The starting design is an antibody Fv against the Streptococcus DNA repair protein RecO. Its heavy chain sits mainly on target loops, while its light chain covers a helix and a neighbouring loop.

Target: MQKTLELMEQGLDYEVLTNIFEIQILSRFGVSLNFHECRFCHRVGLPFDFSFTYSGVLCPEHYDKDERRSHLEPNIPYLLDQFQAVQFSELETISLKSELKKQLRKVIDQIYEEYVGIHLKSKKFIDSLGDWGEILKNKESK

Starting design: VH: EVQLQESGPSLVKPSQTLSLTCSVTGDSVTRDQWSWIRKFPGNKLEYMGYINGGGSTYYHPSLKSRISITRDTSKNQYYLQLNSVTTEDTATYYCASTYSYVWGAGTTVTVSS VL: DIVLTQSPATLSVTPGDSVSLSCRASQSIGQLLHWYQQKSHESPRLLIKYATSRLSGIPSRFSGSGSGTDFTLSINSVETEDFGMYFCQQFFDSPKTFGGGTKLEIK

Modelled complex:
């Protein structure tokens, strides 16, 4: 939490930092998602797609396990895996274009709706974070 | 084994619409992200866009006003339409699979009067 | 747009030489980079996915390294079938972009 605020002061992309925070705090809501390896064969380093049904990623050989899988570009599950694993002390400047940031925002919002049952940026979500909610709200208004 | 093959005209007149077909075998067009990529004279590559398994599309911003990528799941094909072509659209056009990394052989399209 | 700068533009070598091809990105792209080979009159062929992972069926003399902004394709002991064009492609952000290519040719 403290490190996230320090990185924001260093001029890193606030939307990306917010996304990293949102992914890393999922465990605080009792949500455990696997973005790193295929849910069925446990292979890594493949063009994954995300499955809400299986709470994780599927490789091409196992796409058939979920006919309603997300159909994400492979860079999205890769970024979500990196966001889940990254230590804030290891972050460097990241620049993402608005289209990719929109895709990240959409999938993260859907994760929270499906597994946590809230809309991000709602007053209810912000209040549930206490000090973090106030900090995020103030940064957005600027 | 996934295989892709482009088909369509080799010559198109300026201001007309370029229409290409990619025929997919060895996988369903609903399972992958299916791309169009072109190579200009001088070996410059440009990623044009895709249609994914769910039917959503992405288009390169410089082409967005005149490009359309569609599919026909019953024929297992996907299509490129590029409106209002000019001589600068002369290129070899490839279809490609994002997940299997396979490219078609390419089809050269010349835009000329 | 993310610019990929490949160097050298042309690399003239004798079979048996070992070479390194450079690709530099205008911003960090993690490991979201592919290396392709295209020989005359052939389709592009993927060699290395995700910067470092050699595709099945690609000879072990090919290897990829790098993360962030600096990437290298290495060919240990070039063979006559290796001559052709090599290009890198990023898929970190839209639009996806390609490098200008390196031509590997016989000396």
């Amino acid at each position: 939490m403290q490190k996230t605020l320090e990185l924001m002061e260093q001029g890193l992309d606030y939307e990306v930092l917010t996304n990293i925070f949102e992914i890393q705090i999922l465990s605080r809501f009792g949500v455990s998602l696997n973005f790193h390896e295929c849910r069925f064969c446990h292979r890594v380093g493949l063009p994954f797609d995300f499955s809400f049904t299986y709470s994780g990623v599927l490789c091409p050989e196992h796409y058939d396990k979920d006919e309603r899988r997300s159909h994400l570009e492979p860079n999205i599950p890769y970024l979500l895996d990196q966001f889940q694993a990254v230590q804030f002390s290891e972050l460097e400047t990241i620049s993402l274009k608005s289209e990719l940031k929109k895709q990240l925002r959409k999938v993260i919002d859907q994760i929270y709706e499906e597994y946590v049952g809230i809309h991000l940026k709602s007053k209810k979500f912000i209040d549930s974070l206490g000090d973090w909610g106030e900090i995020l709200k103030n940064k957005e208004s600027k | 084994e996934v295989q892709l093959q482009e088909s369509g005209p080799s010559l198109v007149k300026p201001s007309q619409t370029l229409s290409l077909t990619c025929s997919v075998t060895g996988d369903s067009v609903t399972r992958d992200q299916w791309s169009w990529i072109r190579k200009f004279p001088g070996n410059k590559l440009e990623y044009m866009g895709y249609i994914n398994g769910g039917g959503s599309t992405y288009y390169h911003p410089s082409l967005k006003s005149r490009i359309s990528i569609t599919r026909d799941t019953s024929k297992n094909q996907y299509y490129l339409q590029l409106n209002s072509v000019t001589t600068e659209d002369t290129a070899t056009y490839y279809c490609a699979s994002t997940y299997s990394y396979v490219w078609g052989a390419g089809t050269t399209v010349t835009v000329s009067s | 747009d993310i610019v990929l700068t490949q160097s050298p533009a042309t690399l003239s070598v004798t079979p048996g030489d070992s070479v390194s091809l450079s690709c530099r990105a205008s911003q960090s792209i993690g490991q979201l980079l592919h290396w392709y080979q295209q020989k005359s009159h052939e389709s592009p062929r993927l060699l290395i996915k995700y910067a470092t992972s050699r595709l099945s069926g690609i000879p072990s003399r090919f290897s990829g390294s790098g993360s962030g902004t600096d990437f290298t394709l290495s060919i240990n002991s070039v063979e006559t079938e290796d001559f052709g064009m090599y290009f890198c492609q990023q898929f970190f952000d839209s639009p996806k972009t390609f490098g200008g290519g390196t031509k590997l040719e016989i000396k």

Numbering is sequential along each chain, and residues without a heavy-chain or light-chain label are the target's. Heavy-chain Tyr99 lies against Pro47, Tyr63 and Pro74, and the light chain reaches from Asn75, Tyr78 and Leu79 across to Leu96 and Lys97. All structures and binding effects here are computed predictions, not measurements.

## Step 1: light-chain Q31K

Light-chain Gln31 hydrogen-bonds to Tyr78 through its backbone. With Q31K, the prediction is no real change in binding. Lysine keeps that bond, which needs no particular side chain, and adds packing on Tyr78 without evident benefit. The starting design remains the running best.

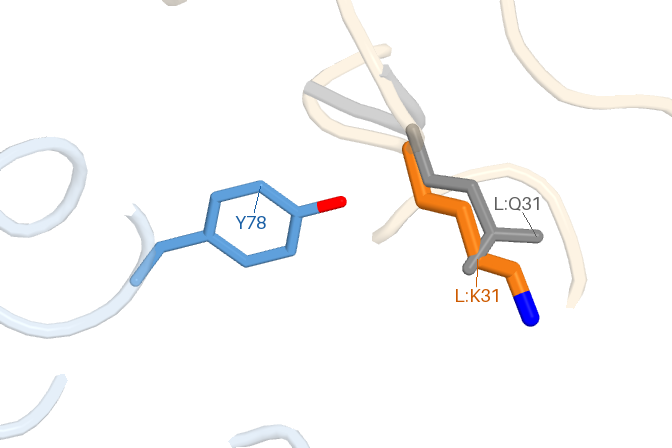
Light-chain Q31K beside Tyr78, with the old side chain gray, the new one orange and the target blue. In every panel, a dashed line is a polar contact in that particular model; the discussion ignores those that don't recur across predictions.

## Step 2: heavy-chain Y99D + light-chain Q31K

The lysine edit returns alongside replacement of heavy-chain Tyr99, which touches Pro47, Tyr63 and Pro74 and bonds to the Leu72 backbone. After both edits, predicted affinity is far lower. No reliable pose emerges. Since the lysine alone is neutral, trading the ring for a short, charged side chain is the likely cause in this background.

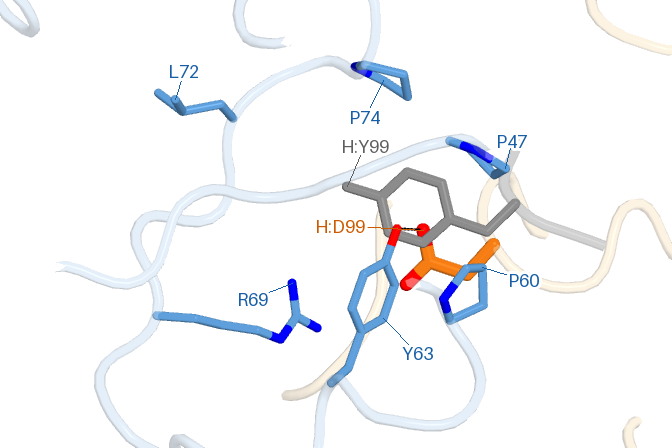
Heavy-chain Y99D among Pro47, Tyr63, Leu72 and Pro74.

## Step 3: light-chain L32Y + F92L + P95F

Light-chain Leu32 rests on Asn75 and Tyr78, light-chain Phe92 on Leu79 and Leu96, and light-chain Pro95 grazes Lys97. Modeling suggests that the binder loses much of its affinity. The variant cannot be placed confidently, so contacts cannot show which edit is responsible.

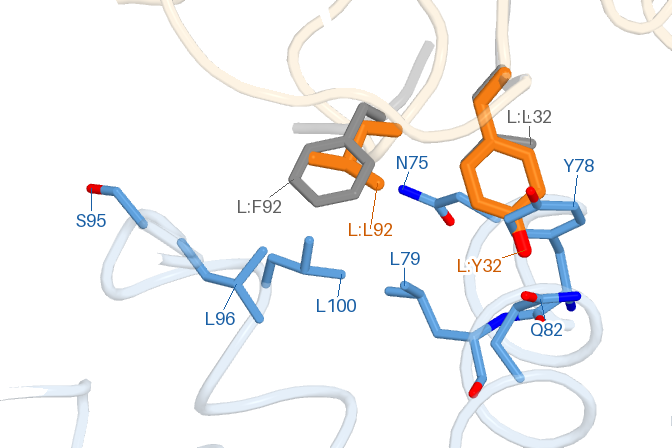
Light-chain F92L + L32Y overlaid on the earlier pose, near Tyr78, Leu79 and Leu96.

## Step 4: heavy-chain Q33F + light-chain F92L

Heavy-chain Gln33 only brushes Glu73 and Pro74. Light-chain Phe92 contacts Leu79 and Leu96, with a backbone bond to Asn75. The pair gives a far better predicted binder and becomes the running best.

The new phenylalanine lies along His71, Leu72 and Glu73, while the leucine keeps its predecessor's contacts and adds Ile94. Better nonpolar fit plausibly explains the gain, though hydrogen bonds also shift elsewhere and neither edit is tested alone.

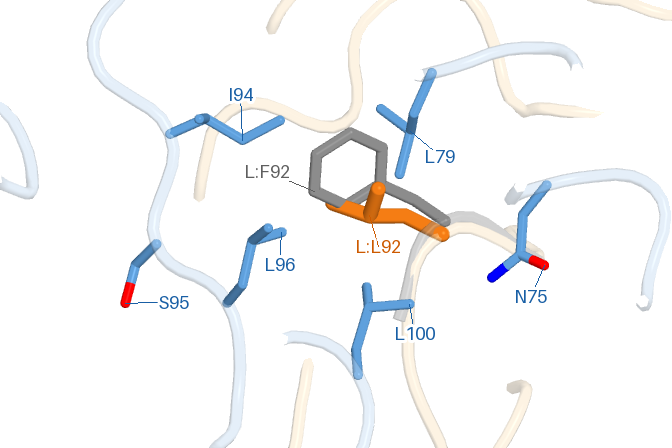
Light-chain F92L beside Asn75, Leu79, Ile94 and Leu96.

## Step 5: light-chain Y50T

Light-chain Tyr50 leans against Tyr78. After Y50T, computed affinity is far lower. Threonine makes no lasting target contact, probably because it is too short to reach the ring of Tyr78.

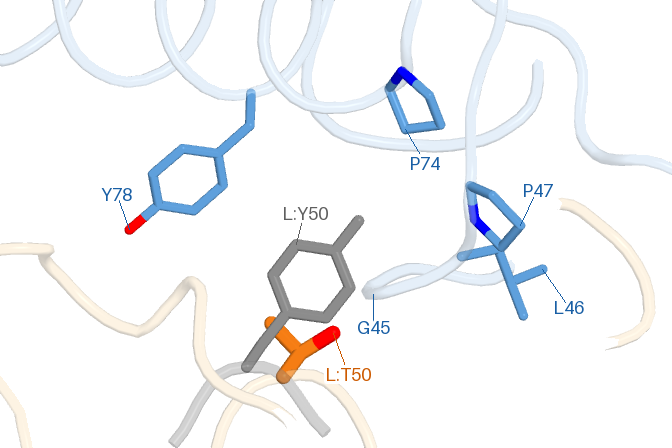
Light-chain Y50T near Leu46 and Tyr78.

## Step 6: light-chain L92Q

Light-chain Leu92 nestles among Leu79, Ile94 and Leu96. Modeling suggests a large loss of affinity upon L92Q. There is no dependable pose to inspect, but burying a polar amide among these hydrophobic side chains is probably costly.

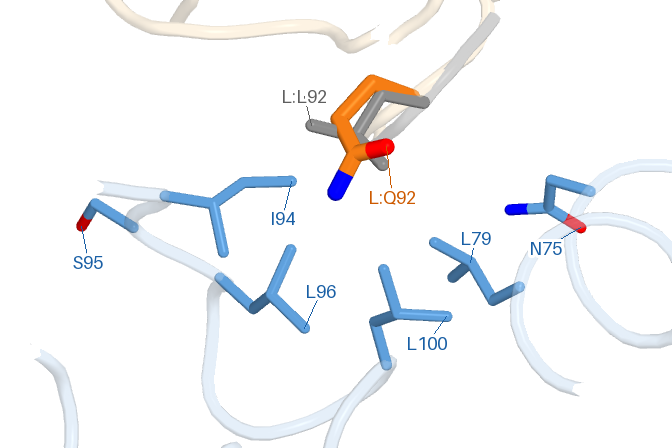
Light-chain L92Q overlaid on the earlier pose, near Leu79, Ile94 and Leu96.

## Step 7: light-chain G30W

Light-chain Gly30 has no consistent contact with the target. G30W gives a better predicted binder and is carried forward. Tryptophan spreads over Tyr78, Leu79, Gln82, Phe83 and Ile94. Covering that largely hydrophobic surface apparently outweighs losses nearby, including a hydrogen bond from light-chain Ser28 to Glu92.

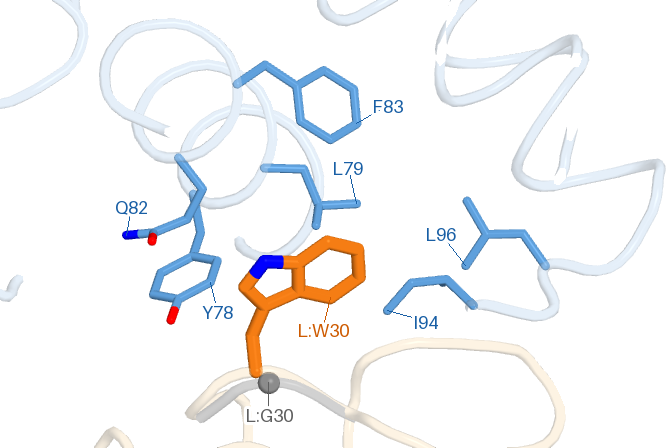
Light-chain G30W with Tyr78, Leu79, Gln82, Phe83 and Ile94.

## Step 8: heavy-chain G54I + light-chain L55E + S94N

Heavy-chain Gly54 hardly reaches His71, light-chain Leu55 makes no stable contact, and light-chain Ser94 bonds to Lys97 through its backbone. After these edits, predicted affinity is higher, and all three join the running best.

Isoleucine now packs against His71 and asparagine hydrogen-bonds to Glu73, while the glutamate finds no steady partner. Either new contact could help, but their contributions cannot be separated.

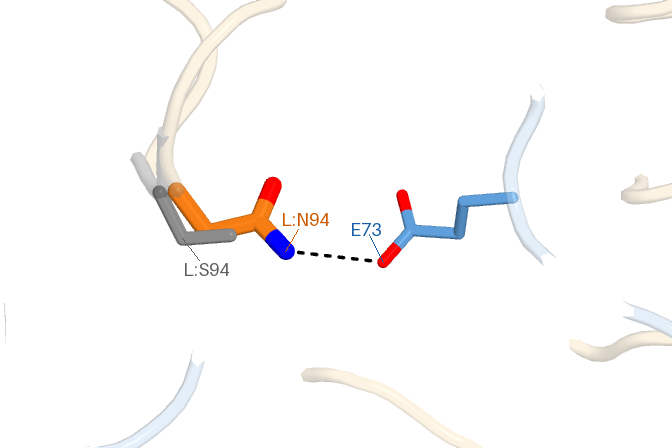
Light-chain S94N beside Glu73.

## Step 9: heavy-chain R31S

Heavy-chain Arg31 forms a salt bridge with Asp64, bonds to the Pro60 backbone, and uses its own backbone to bond to Arg69. Modeling suggests that the binder retains its affinity upon R31S. Of those contacts only the Arg69 bond survives, while heavy-chain Tyr99 gains one to Leu72. That may compensate, or the salt bridge may be worth little in water. The running best keeps arginine.

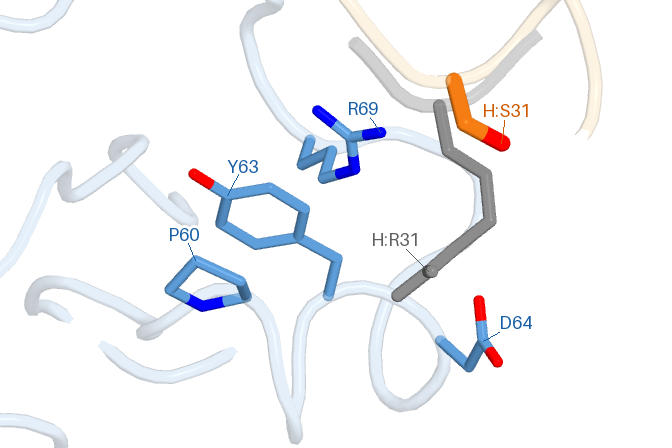
Heavy-chain R31S near Pro60, Asp64 and Arg69.

## Step 10: heavy-chain F33Y + light-chain Y50L + L92F

Heavy-chain Phe33 covers His71 through Glu73, light-chain Tyr50 touches Leu46 and Tyr78, and light-chain Leu92 meets Leu79, Ile94 and Leu96. The combination gives a far worse predicted binder.

Heavy-chain Tyr33 shifts to Pro74 and bonds to the Leu72 backbone, light-chain Leu50 misses Leu46, and light-chain Phe92 lacks the backbone bond to Asn75. Losing the ring at light-chain 50 is a plausible contributor, given step 5.

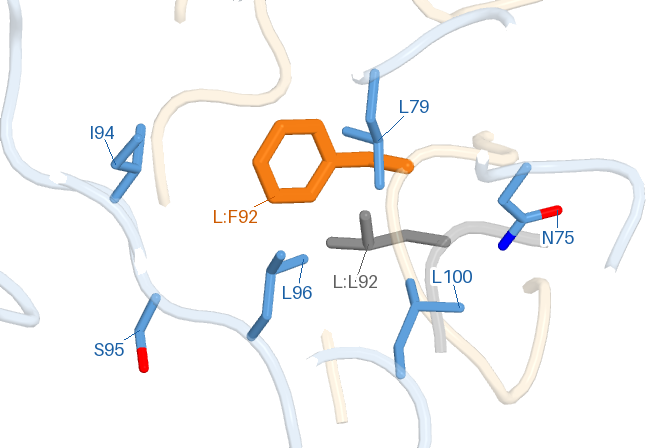
Light-chain L92F beside Asn75, Leu79, Ile94 and Leu96.

## Step 11: heavy-chain F33I + Y99D

Heavy-chain Phe33 lines His71 through Glu73, and heavy-chain Tyr99 contacts Pro47, Pro60, Tyr63 and Pro74. After both edits, computed affinity is about the same, so neither is kept.

Isoleucine touches only Glu73. Aspartate loses Pro74 but hydrogen-bonds to Tyr63, and heavy-chain Asn52 bonds to the His71 backbone. The contrast with step 2 suggests that an interface reinforced elsewhere can absorb the tyrosine's loss.

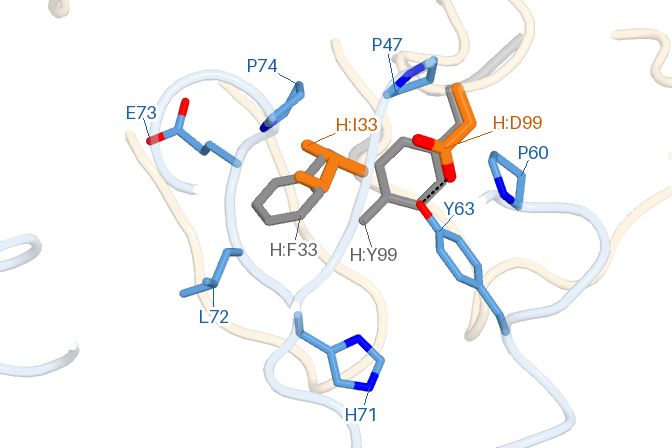
Heavy-chain F33I + Y99D near Pro47, Pro60, Tyr63 and Glu73.

## Step 12: heavy-chain F33H

Heavy-chain Phe33, lying on His71, Leu72 and Glu73, is now replaced alone. Modeling suggests that affinity holds. Histidine touches the same residues, so a more polar flat ring seems to serve equally well. The running best is unchanged.

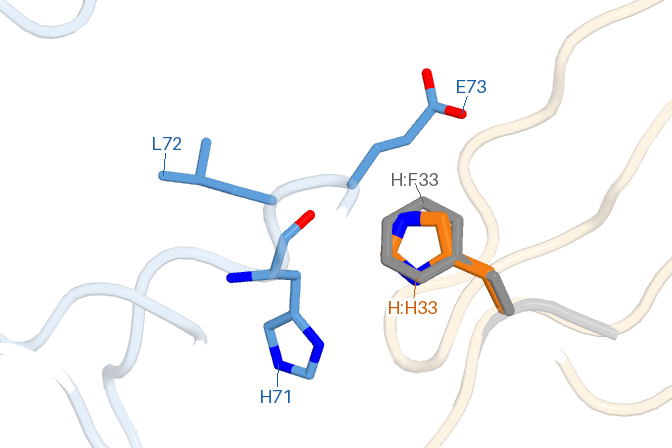
Heavy-chain F33H beside His71, Leu72 and Glu73.

## Step 13: heavy-chain I54S + T98V + light-chain P95E

Heavy-chain Ile54 sits on His71, heavy-chain Thr98 sits on Pro74, and light-chain Pro95 skims Lys97. The prediction is a worse binder.

Serine lets go of His71, valine keeps Pro74, and glutamate forms a salt bridge with Lys97. Heavy-chain Arg31 and light-chain Asp93 lose their bonds to the target backbone. The new charge pair apparently cannot repay the combined losses.

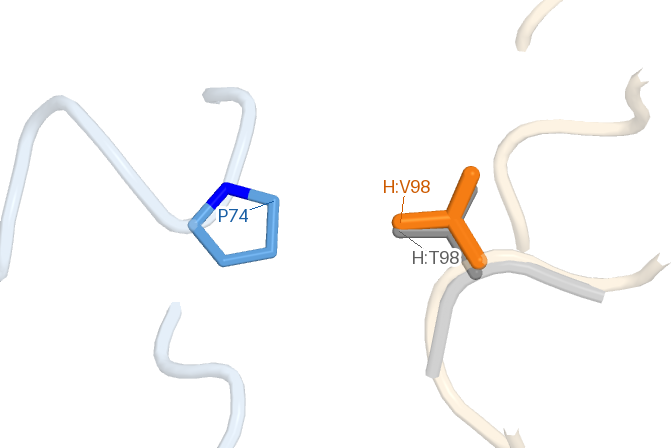
Heavy-chain T98V beside Pro74.

## Step 14: light-chain W30F

In the running best, light-chain Trp30 covers Tyr78, Leu79, Gln82 and Ile94. After W30F, expected affinity is about the same. Phenylalanine holds just Tyr78 and Leu79, suggesting that a smaller ring supplies most of the benefit. Tryptophan stays.

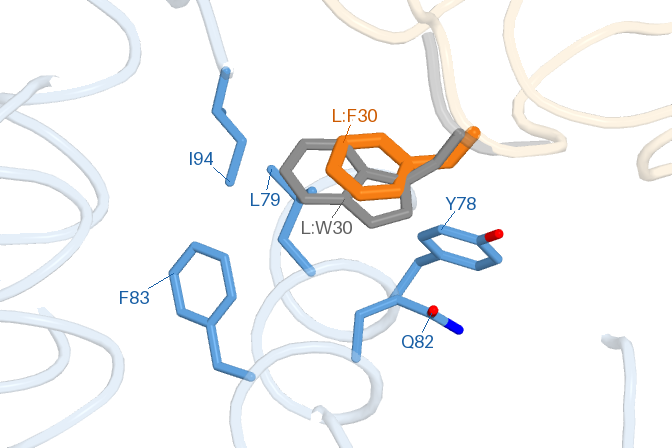
Light-chain W30F near Tyr78, Leu79, Gln82 and Ile94.

## Step 15: heavy-chain R31W + light-chain Q27W + W30V

Heavy-chain Arg31 engages Pro60, Asp64 and Arg69, light-chain Gln27 bonds to Ser95, and light-chain Trp30 covers the patch around Leu79. Modeling suggests that the binder loses affinity.

Heavy-chain Trp31 rests on Tyr63 and Asp64, and light-chain Trp27 adds Lys97, which loses its salt bridge to light-chain Asp1. Valine reaches only Tyr78. Reduced coverage of the helix is a likely contributor, though it is not isolated.

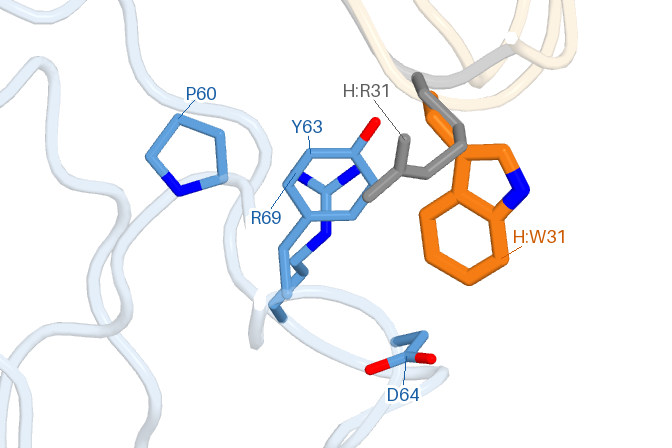
Heavy-chain R31W near Pro60, Tyr63, Asp64 and Arg69.

## Step 16: heavy-chain R31Y + light-chain W30F + Y50H

Heavy-chain Arg31 pairs with Asp64, light-chain Trp30 lies across the helix, and light-chain Tyr50 spans Leu46 and Tyr78. These edits give a worse predicted binder.

The new tyrosine makes only glancing contact, phenylalanine moves off Tyr78 toward Phe83 and Leu91, and histidine swaps Leu46 for Gly45. Steps 9 and 14 show tolerance at the other two positions, making the histidine a reasonable suspect, although the edits may interact.

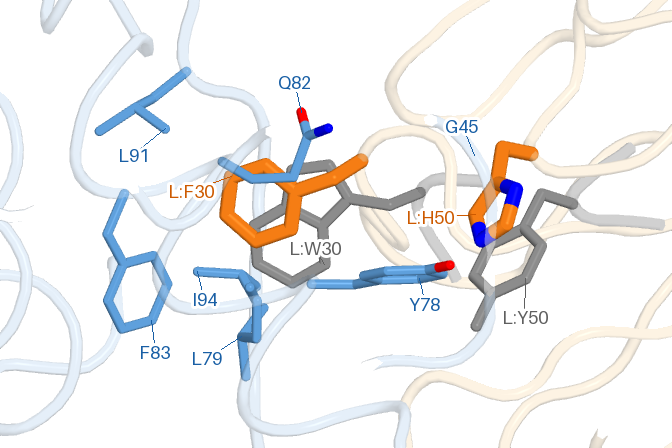
Light-chain W30F + Y50H near Gly45, Tyr78, Phe83 and Leu91.

## Step 17: heavy-chain T30D + F33L + light-chain S28I

Heavy-chain Thr30 grazes Arg69 and His71, heavy-chain Phe33 covers His71 through Glu73, and light-chain Ser28 brushes Glu92 through Ile94. After the edits, predicted affinity is about the same, and none is kept.

Aspartate remains peripheral, leucine touches only Glu73, and isoleucine meets Glu92. Small gains, including a bond from heavy-chain Asn52 to His71, may offset the lost packing.

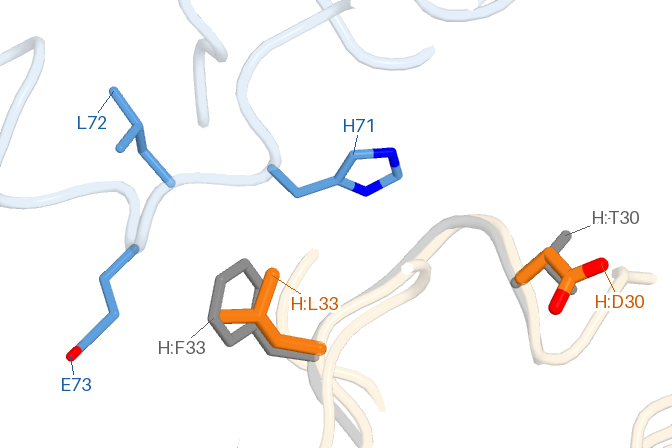
Heavy-chain T30D + F33L near His71, Leu72 and Glu73.

## What this target wants

The overall best comes from step 8 and is predicted to bind far better than the start, with a confidently modeled interface. It carries heavy-chain Q33F + G54I and light-chain G30W + L55E + F92L + S94N.

Final design: VH: EVQLQESGPSLVKPSQTLSLTCSVTGDSVTRDFWSWIRKFPGNKLEYMGYINGIGSTYYHPSLKSRISITRDTSKNQYYLQLNSVTTEDTATYYCASTYSYVWGAGTTVTVSS VL: DIVLTQSPATLSVTPGDSVSLSCRASQSIWQLLHWYQQKSHESPRLLIKYATSRESGIPSRFSGSGSGTDFTLSINSVETEDFGMYFCQQFLDNPKTFGGGTKLEIK

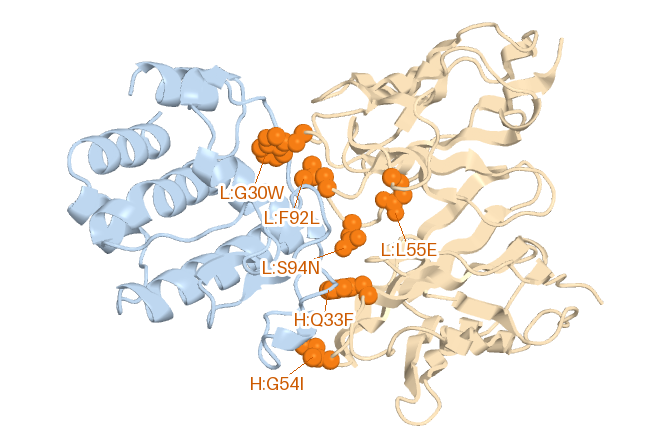
The final complex, with the target pale blue, the binder pale orange and changed side chains as orange spheres.

The predictions most clearly favor nonpolar coverage around Tyr78 and Leu79: tryptophan or phenylalanine at light-chain 30, tyrosine at light-chain 50 against Leu46 and Tyr78, and leucine at light-chain 92 against Leu79, Ile94 and Leu96. Along His71 through Glu73, they favor heavy-chain Phe33, heavy-chain Ile54 and a hydrogen-bonding light-chain Asn94, though that evidence comes from combined edits.

There is more freedom at heavy-chain 33, which accepts histidine and, in combinations, isoleucine or leucine. The salt bridge from heavy-chain 31 appears dispensable. Tyrosine is the safer choice at heavy-chain 99, where tolerance of aspartate depends on context.

The predictions argue against shrinking light-chain 50, making light-chain 92 polar, or giving up the ring at light-chain 30.